Nanobody design against a Staphylococcus aureus YdeI/OmpD-associated family protein

Target sequence (possibly a single domain): EKSGKKVEMKKTEEYVIPKELEAKFEEMPQLEASFYKLTPGRQHQYIYHIGQAKRSETRQKRVEKYINQILEGKGMHDK

Starting nanobody: QVQLQESGGGLVQAGGSLRLSCAASGRTDSIKTMGWFRQAPGKEREFVTAIIMSSGRTNYADSVKGRFTISRDNAKNTAYLQMNSLKPEDTAVYYCAGGTGGISYRPRRYDYWGQGTQVTVSS

Here is the predicted structure of the unmutated complex.
């Protein structure tokens, strides 16, 4: 059951970072720097969404989709 | 300052088991993740497994999934690696690692390292 906005806000150190995201961080250090400047909640949204995909190809596509938003300091749902 | 001390390595026949321990001492409140990497001769240090100390969440390299189990004892600031069904290709120096971030396969994300313990699996 979802109870509205009652979501645990956890820091990134409490998650498994998707390897596809980490591979992109190795390729683009600027992306890594921008990602870790995001608030913990925004970091968690990206990690959760990317990691939810069961196939590596899908996780890679999700990483690619959000590169520019992360570089701009935006959360997954920001415009 | 944090120190990591591995123990439990050795020689074992294929199919056998070993249990490694890694005790953290010093300012251990900074360690959020503990894990194990290994390095075989001529190869890069590779991720084996790690555990988030607060939650117990784990991740495993595909090559060890189902055979190795990581656990922790927060009262002792210690991580354990139970290695079952060992194969010759598991032969390596095993390094304990500790970090302040989440589980990562990249060695550079870990701030603290043990000196390593040799695991040798004979056929």
């Amino acid at each position: 059951e979802k109870s509205g906005k009652k979501v645990e806000m956890k820091k990134t150190e409490e998650y498994v970072i998707p390897k596809e995201l980490e591979a992109k961080f190795e390729e683009m250090p600027q992306l890594e720097a921008s990602f870790y400047k995001l608030t913990p909640g925004r970091q968690h949204q990206y990690i959760y969404h990317i990691g939810q995909a069961k196939r590596s190809e899908t996780r890679q596509k999700r990483v690619e989709k959000y590169i520019n938003q992360i570089l701009e300091g935006k959360g997954m749902h920001d415009k | 300052q944090v120190q990591l001390q591995e123990s439990g390595g050795g020689l074992v026949q294929a199919g056998g088991s070993l249990r490694l321990s890694c005790a953290a001492s010093g300012r251990t409140d900074s360690i959020k993740t503990m894990g194990w990497f290994r390095q075989a001769p001529g190869k890069e240090r590779e991720f084996v497994t790690a555990i988030i100390m607060s939650s117990g969440r784990t991740n495993y390299a595909d090559s060890v999934k189902g055979r190795f189990t990581i656990s922790r004892d927060n009262a002792k600031n210690t991580a354990y690696l139970q290695m079952n069904s060992l194969k010759p290709e598991d032969t390596a120096v095993y390094y304990c690692a500790g970090g302040t971030g989440g589980i990562s396969y990249r060695p550079r994300r870990y701030d603290y390292w043990g000196q390593g313990t040799q695991v040798t699996v004979s056929s």

The target's site combined a loop, Glu14 to Ile17, with helical residues that included Lys19, Tyr36, Ile47 and the acidic Glu22, Glu26 and Glu32. The starting binder laid CDR2 against the loop, while CDR3 ran along it and continued onto the helices. Residues are numbered sequentially along each chain, not by an antibody scheme. All structures and outcomes here were computed and may not reflect real binding. Each step edited the best design so far, called the reference, and was compared with it.

Step 1. In silico, Y105K and R109E together lowered affinity sharply. In CDR3, the binder's Tyr105 had rested on the target's Lys19 and Glu22, and its Arg109 had formed a salt bridge with the target's Glu32 and leaned on Tyr36. The variant could not be placed reliably. Both edits put a charge near a like charge, so repulsion was a plausible cause. The starting design remained the reference.

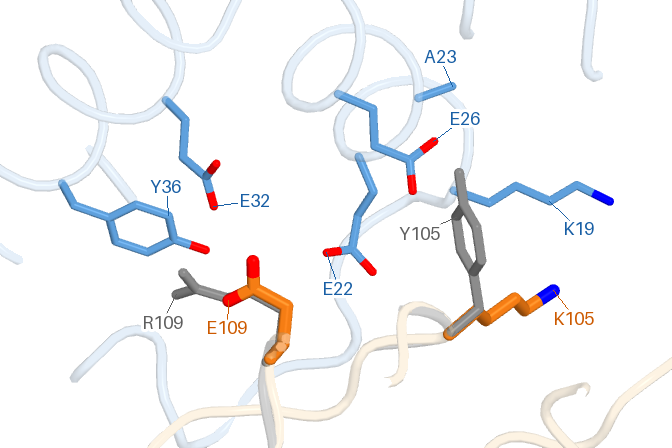
R109E and Y105K, laid onto the earlier design's pose near target Lys19, Glu22, Glu32 and Tyr36, with old side chains gray, new ones orange and target residues blue. These views use one predicted model apiece and draw its polar contacts as dashes; the text goes by what most predictions agree on, which may be fewer bonds.

Step 2. The modelled interface was less stable after R108M, which was dropped. The binder's Arg108, in CDR3, had paired with the target's Glu32. Methionine is long but uncharged and cannot form that salt bridge. Although the variant's position was uncertain, this single edit suggested that the positive charge mattered.

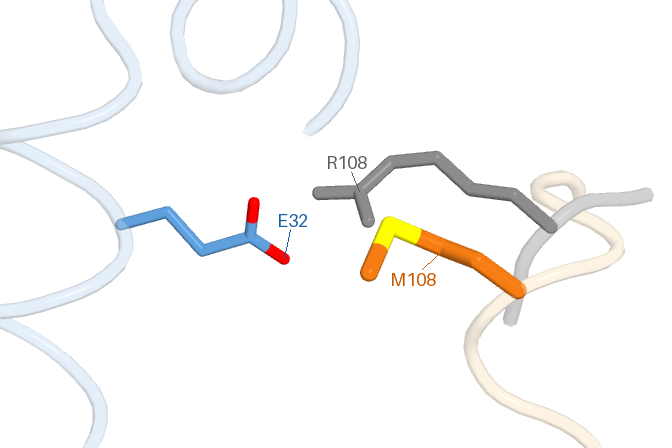
R108M beside target Glu32.

Step 3. G102R, I103T, S104Y and Y105I made the binder less sticky in the prediction and were discarded. In this CDR3 stretch, Gly102 had only grazed the target, Ile103 had made backbone hydrogen bonds with the target's Tyr15 and Ile17, and Ser104 and Tyr105 had hydrogen bonded to the target's Glu22. Larger side chains at 102 and 104 may have crowded the site, but no dependable complex emerged and no edit could be singled out.

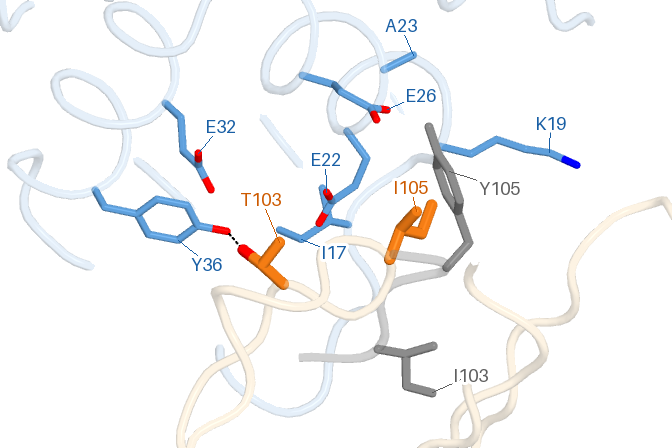
Y105I and I103T near target Ile17, Lys19, Glu22 and Ala23.

Step 4. Against the reference, the variant with R57Y, T58S, G101Y and R108P had far inferior predicted binding and was set aside. The binder's Arg57, in CDR2, had lain against the target's Val16, while Thr58 and Gly101 had made only glancing contact. Proline at 108 removed the charge facing the target's Glu32 and may also have distorted CDR3. The placement was too uncertain to say more.

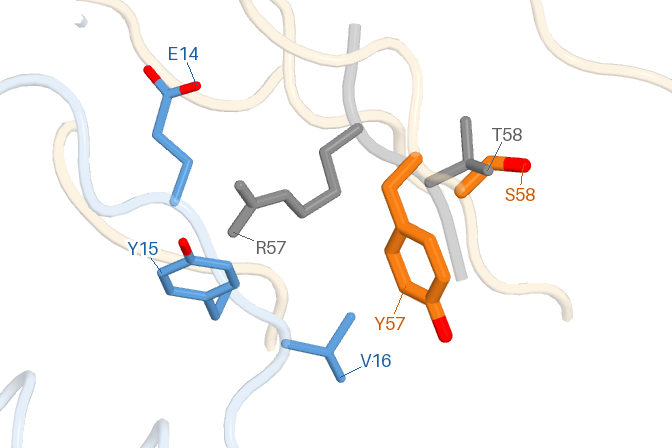
R57Y and T58S near target Glu14, Tyr15 and Val16.

Step 5. I52F raised computed affinity by a large margin and became the reference. In CDR2, the binder's Ile52 had packed against the target's Glu14 and Tyr15; Phe52 covered these and reached Val16 too. The binder's Ser55 gained hydrogen bonds to the target's Glu14, and Arg57 left Val16 for a salt bridge with that glutamate. The broad, flat ring probably fitted the loop better and settled its neighbours into place.

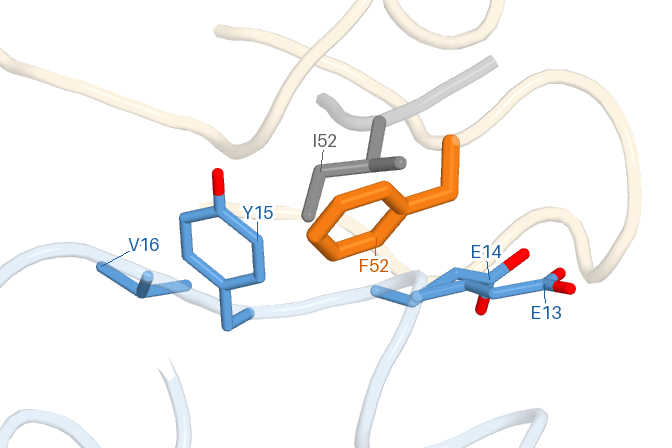
I52F against target Glu13, Glu14, Tyr15 and Val16.

Step 6. With F52I and S54A, the predicted interface was much less stable, and the reference stood. The binder's Ile52 no longer reached the target's Val16, and the target's Glu14 lost its backbone hydrogen bond with Ser55 and its salt bridge with Arg57. The binder's Ala54 also lacked the serine's faint contact with that glutamate. Since this largely undid step 5, losing the ring was the likelier cause.

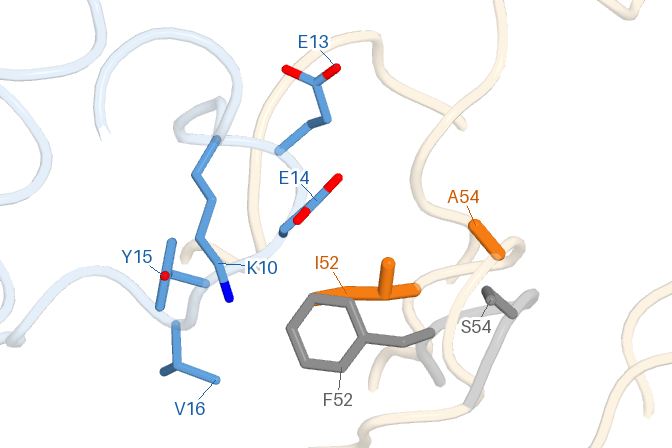
F52I and S54A near target Glu13, Glu14, Tyr15 and Val16.

Step 7. F52L left the modelled binder far less sticky and was not kept. The binder's Leu52 packed only against the target's Glu14, giving up Tyr15 and Val16, and Ser55 lost its backbone hydrogen bond. New contact between the binder's Asn59 and the target's Val16 did not compensate. Hydrophobicity alone was apparently insufficient here without the ring's size and shape.

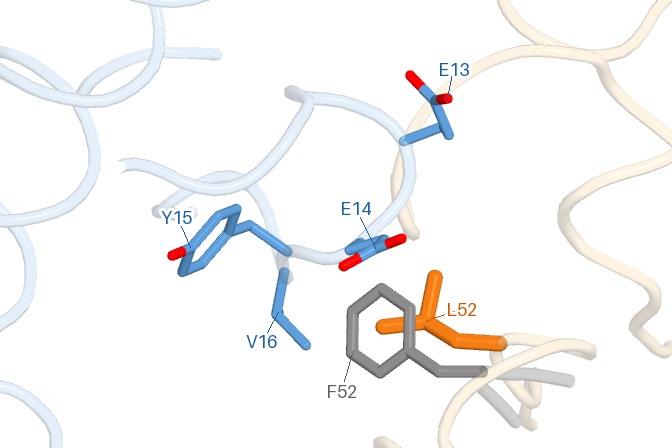
F52L against target Glu13, Glu14, Tyr15 and Val16.

Step 8. The G99S variant was indistinguishable from the reference in predicted binding and was not adopted. Neither glycine nor serine at this CDR3 position touched the target consistently, so the added hydroxyl had no target partner.

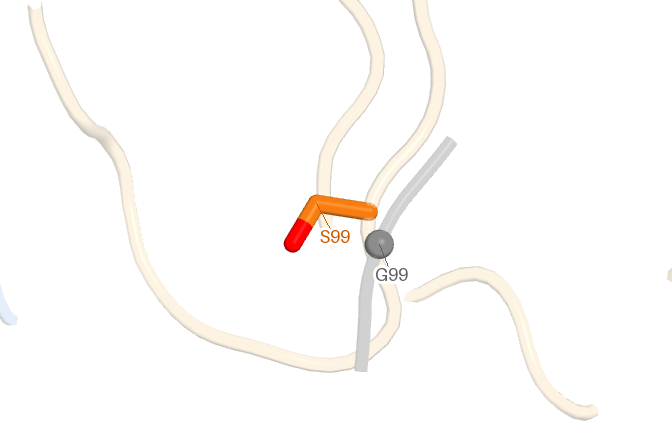
G99S, with no target residue close enough to be drawn.

Step 9. F52Y with Y105H was expected to lower affinity greatly, and the pair was dropped. The binder's Phe52 had covered the target's Glu14 to Val16, and its Tyr105 had rested on the target's Lys19. Tyrosine at 52 added a hydroxyl that might not have fitted, while histidine at 105 offered a smaller, more polar ring. With no trustworthy placement, either could have been responsible.

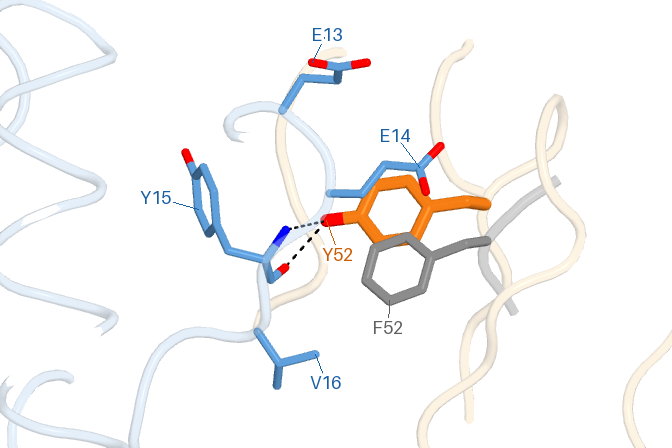
F52Y near target Glu13, Glu14, Tyr15 and Val16.

Step 10. The computed interface was more stable after S55R and G102M, and this variant became the reference. The binder's Arg55 kept the serine's backbone hydrogen bond to the target's Glu14 and packed along Lys10 and Glu14. Gly102 had offered just a backbone hydrogen bond to the target's Tyr15, whereas Met102 lay against the target's Tyr15, Ile17 and Ile47, a hydrophobic patch suited to its flexible, nonpolar chain. The binder's Phe52 lost touch with the target's Val16, and Arg57 traded its Glu14 salt bridge for backbone bonding and packing. The gain belonged to the edits jointly.

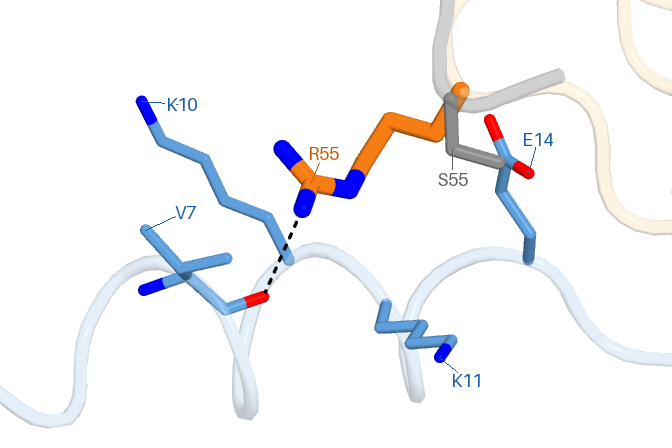
S55R near target Val7, Lys10, Lys11 and Glu14.

Step 11. F52S and N59K rendered the binder much less sticky in silico and were discarded. The binder's Ser52 hydrogen bonded to the target's Glu14 and touched Glu13 but no longer covered Tyr15. The binder's Lys59 met the target's Val16 as the asparagine had. Even with new contacts from the binder's Lys32 and Ser54 to the target's Glu13, a small polar residue seemed a poor substitute for the ring.

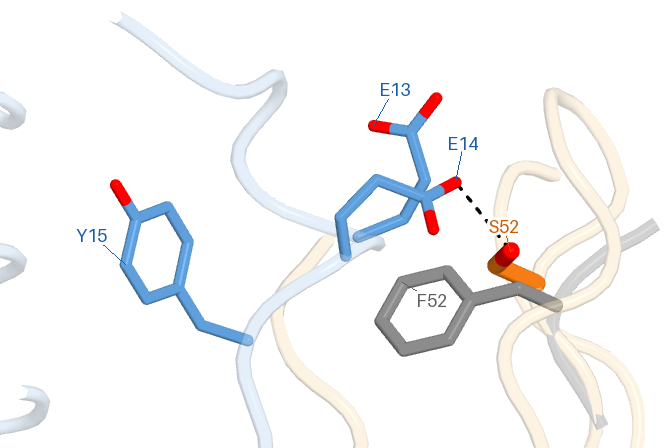
F52S near target Glu13, Glu14 and Tyr15.

Step 12. Predicted binding with F52I, R55K, R57H and R106K was far inferior, so the reference held. The binder shifted, and its residues 52, 55 and 57 all lost their hold on the target's Glu14. In CDR3, Lys106 kept the arginine's salt bridge to the target's Glu26 but not to Glu32, while Arg108 and Arg109 formed new ones with the target's Glu22. The binder's framework Asp62 also parted from the target's Lys19. The loss of Phe52 fitted earlier results, though any of the edits could have contributed.

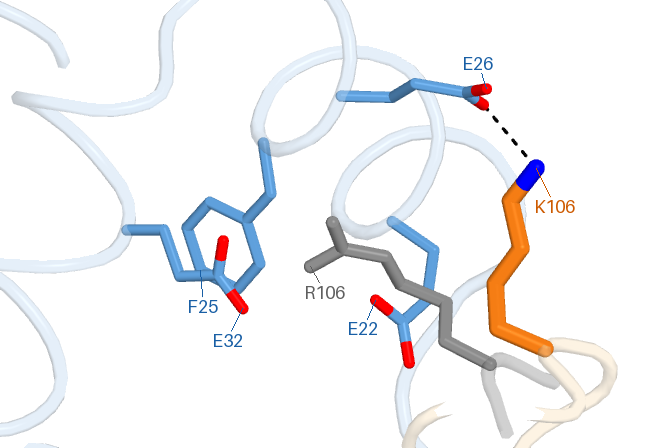
R106K among target Glu22, Phe25, Glu26 and Glu32.

Step 13. I103K, S104G, Y105L and R109G cut computed affinity steeply and were not carried forward. They put a charge where the binder's Ile103 had met the target's nonpolar Val16. They also removed the binder's hydroxyl bonded to the target's Glu22, its ring on Lys19, and its arginine at Glu32 and Tyr36. No reliable arrangement was found, plausibly because so much of the CDR3 surface changed at once.

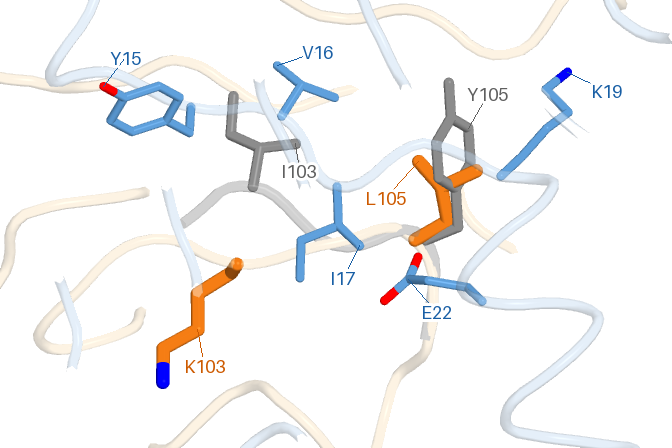
I103K and Y105L, laid onto the earlier design's pose near target Val16, Ile17, Lys19 and Glu22.

Step 14. After T33V, R55S, R57K and R108K, the modelled interface was more stable, and the variant became the reference. The binder's Ser55 hydrogen bonded to the target's Glu14 without the arginine's packing, and Lys57 only brushed that glutamate. Lys108 preserved the salt bridge to the target's Glu32, and Tyr105 gained contact with the target's Val16. Position 33, in CDR1, stayed clear of the target. With CDR2 touching less than before, the contacts did not readily explain the gain.

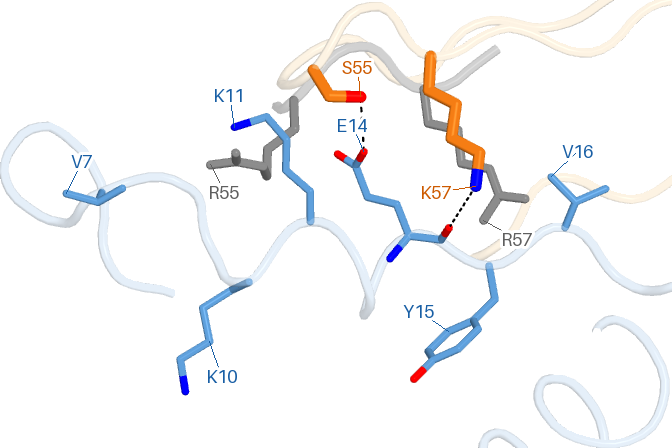
R55S and R57K near target Lys10, Glu14, Tyr15 and Val16.

Step 15. M102G with K108R left the binder about as sticky as before in the prediction, and the reference was retained. The binder's Gly102 exchanged the methionine's hydrophobic packing for a backbone hydrogen bond to the target's Tyr15, and Arg108 paired with the target's Glu32 as lysine had. The binder's Phe52 and Ser104 picked up the target's Val16 and Ile17 respectively, perhaps offsetting lost packing, while Tyr105 lost its contacts with Val16 and Glu22. Met102 thus appeared dispensable in this setting.

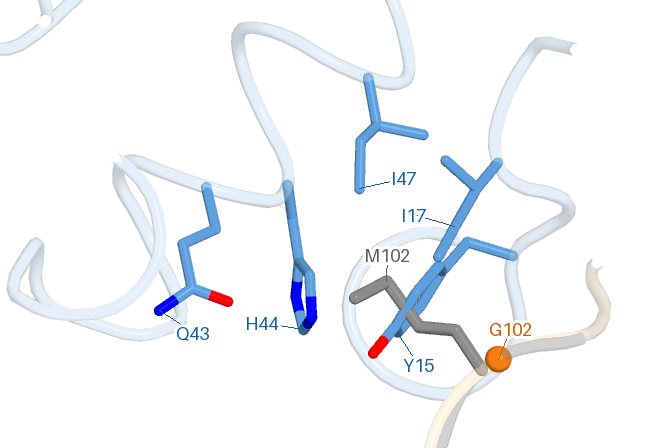
M102G near target Tyr15, Ile17, Gln43, His44 and Ile47.

Step 16. The I103T variant was inferior in computed binding and was dropped. The binder's Thr103 kept the backbone hydrogen bonds to the target's Tyr15 and Ile17 and still touched Val16. Nearby, the binder's Phe52 moved from the target's Tyr15 to Val16, and Tyr105 lost Val16 and its backbone bond to Glu22. Threonine branches like isoleucine but is smaller and polar, so it probably made a poorer partner for the valine.

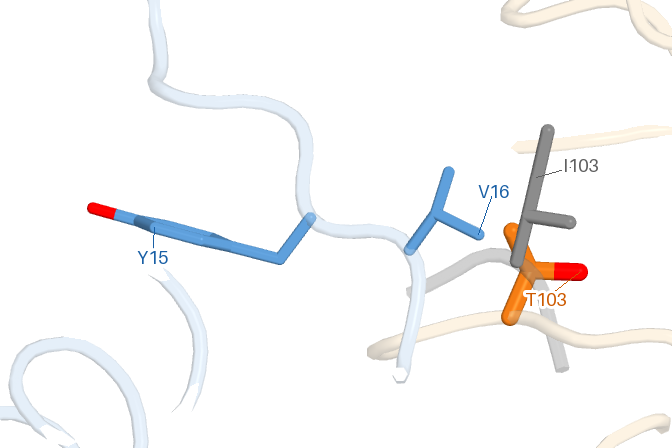
I103T against target Tyr15 and Val16.

Step 17. F52H and K108N were predicted to lower affinity greatly and were not kept. The binder's His52 still packed against the target's Glu14 and Tyr15 and added backbone-directed hydrogen bonds to Glu13 and Tyr15. Its neutral Asn108 lost the salt bridge to the target's Glu32. The missing charge, as in step 2, and the more polar ring were both plausible causes.

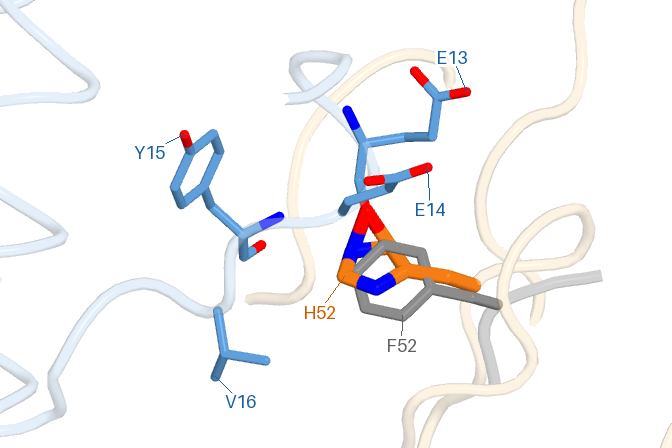
F52H against target Glu13, Glu14, Tyr15 and Val16.

The best design came from step 14 and carried T33V, I52F, R57K, G102M and R108K. Its interface was modelled with confidence, and its predicted binding was far better than the starting nanobody's.

Final nanobody: QVQLQESGGGLVQAGGSLRLSCAASGRTDSIKVMGWFRQAPGKEREFVTAIFMSSGKTNYADSVKGRFTISRDNAKNTAYLQMNSLKPEDTAVYYCAGGTGMISYRPKRYDYWGQGTQVTVSS

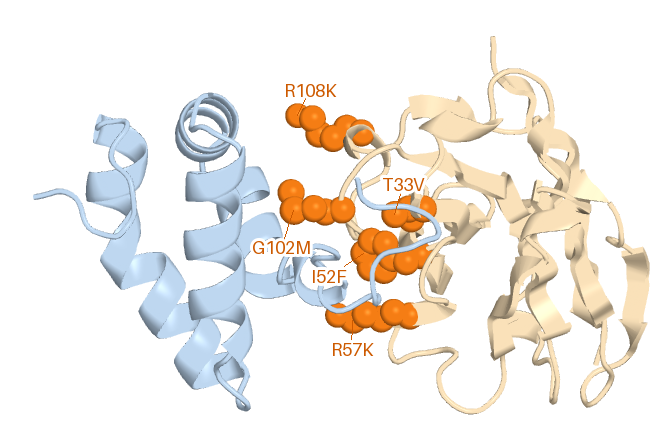
The whole final complex, with the target pale blue, the binder pale orange and side chains that differ from the start as orange spheres.

Overall, the predictions favored nonpolar cover for the target's loop and positive charge for its acidic helical surface. The clearest preference was for binder Phe52 against the target's Glu14 and Tyr15: isoleucine and leucine fell well short, as did combinations containing serine, histidine or tyrosine there. Binder position 103 paired its backbone with the loop and favored isoleucine over threonine beside the target's Val16. Methionine at 102 fitted the target's Tyr15, Ile17 and Ile47 but seemed optional, and serine sufficed at 55 opposite the target's Glu14.

On the helical side, the favored designs kept binder Ser104 and Tyr105 at the target's Glu22 and Lys19, Arg106 at Glu26 and Glu32, and Arg109 at Glu32 and Tyr36, although none of these was changed alone. Binder position 108 accepted either arginine or lysine opposite the target's Glu32. The predictions argued against replacing Phe52, making 103 polar, removing or reversing the positive charges facing that glutamate, and rewriting much of the binder's 102 to 109 stretch at once.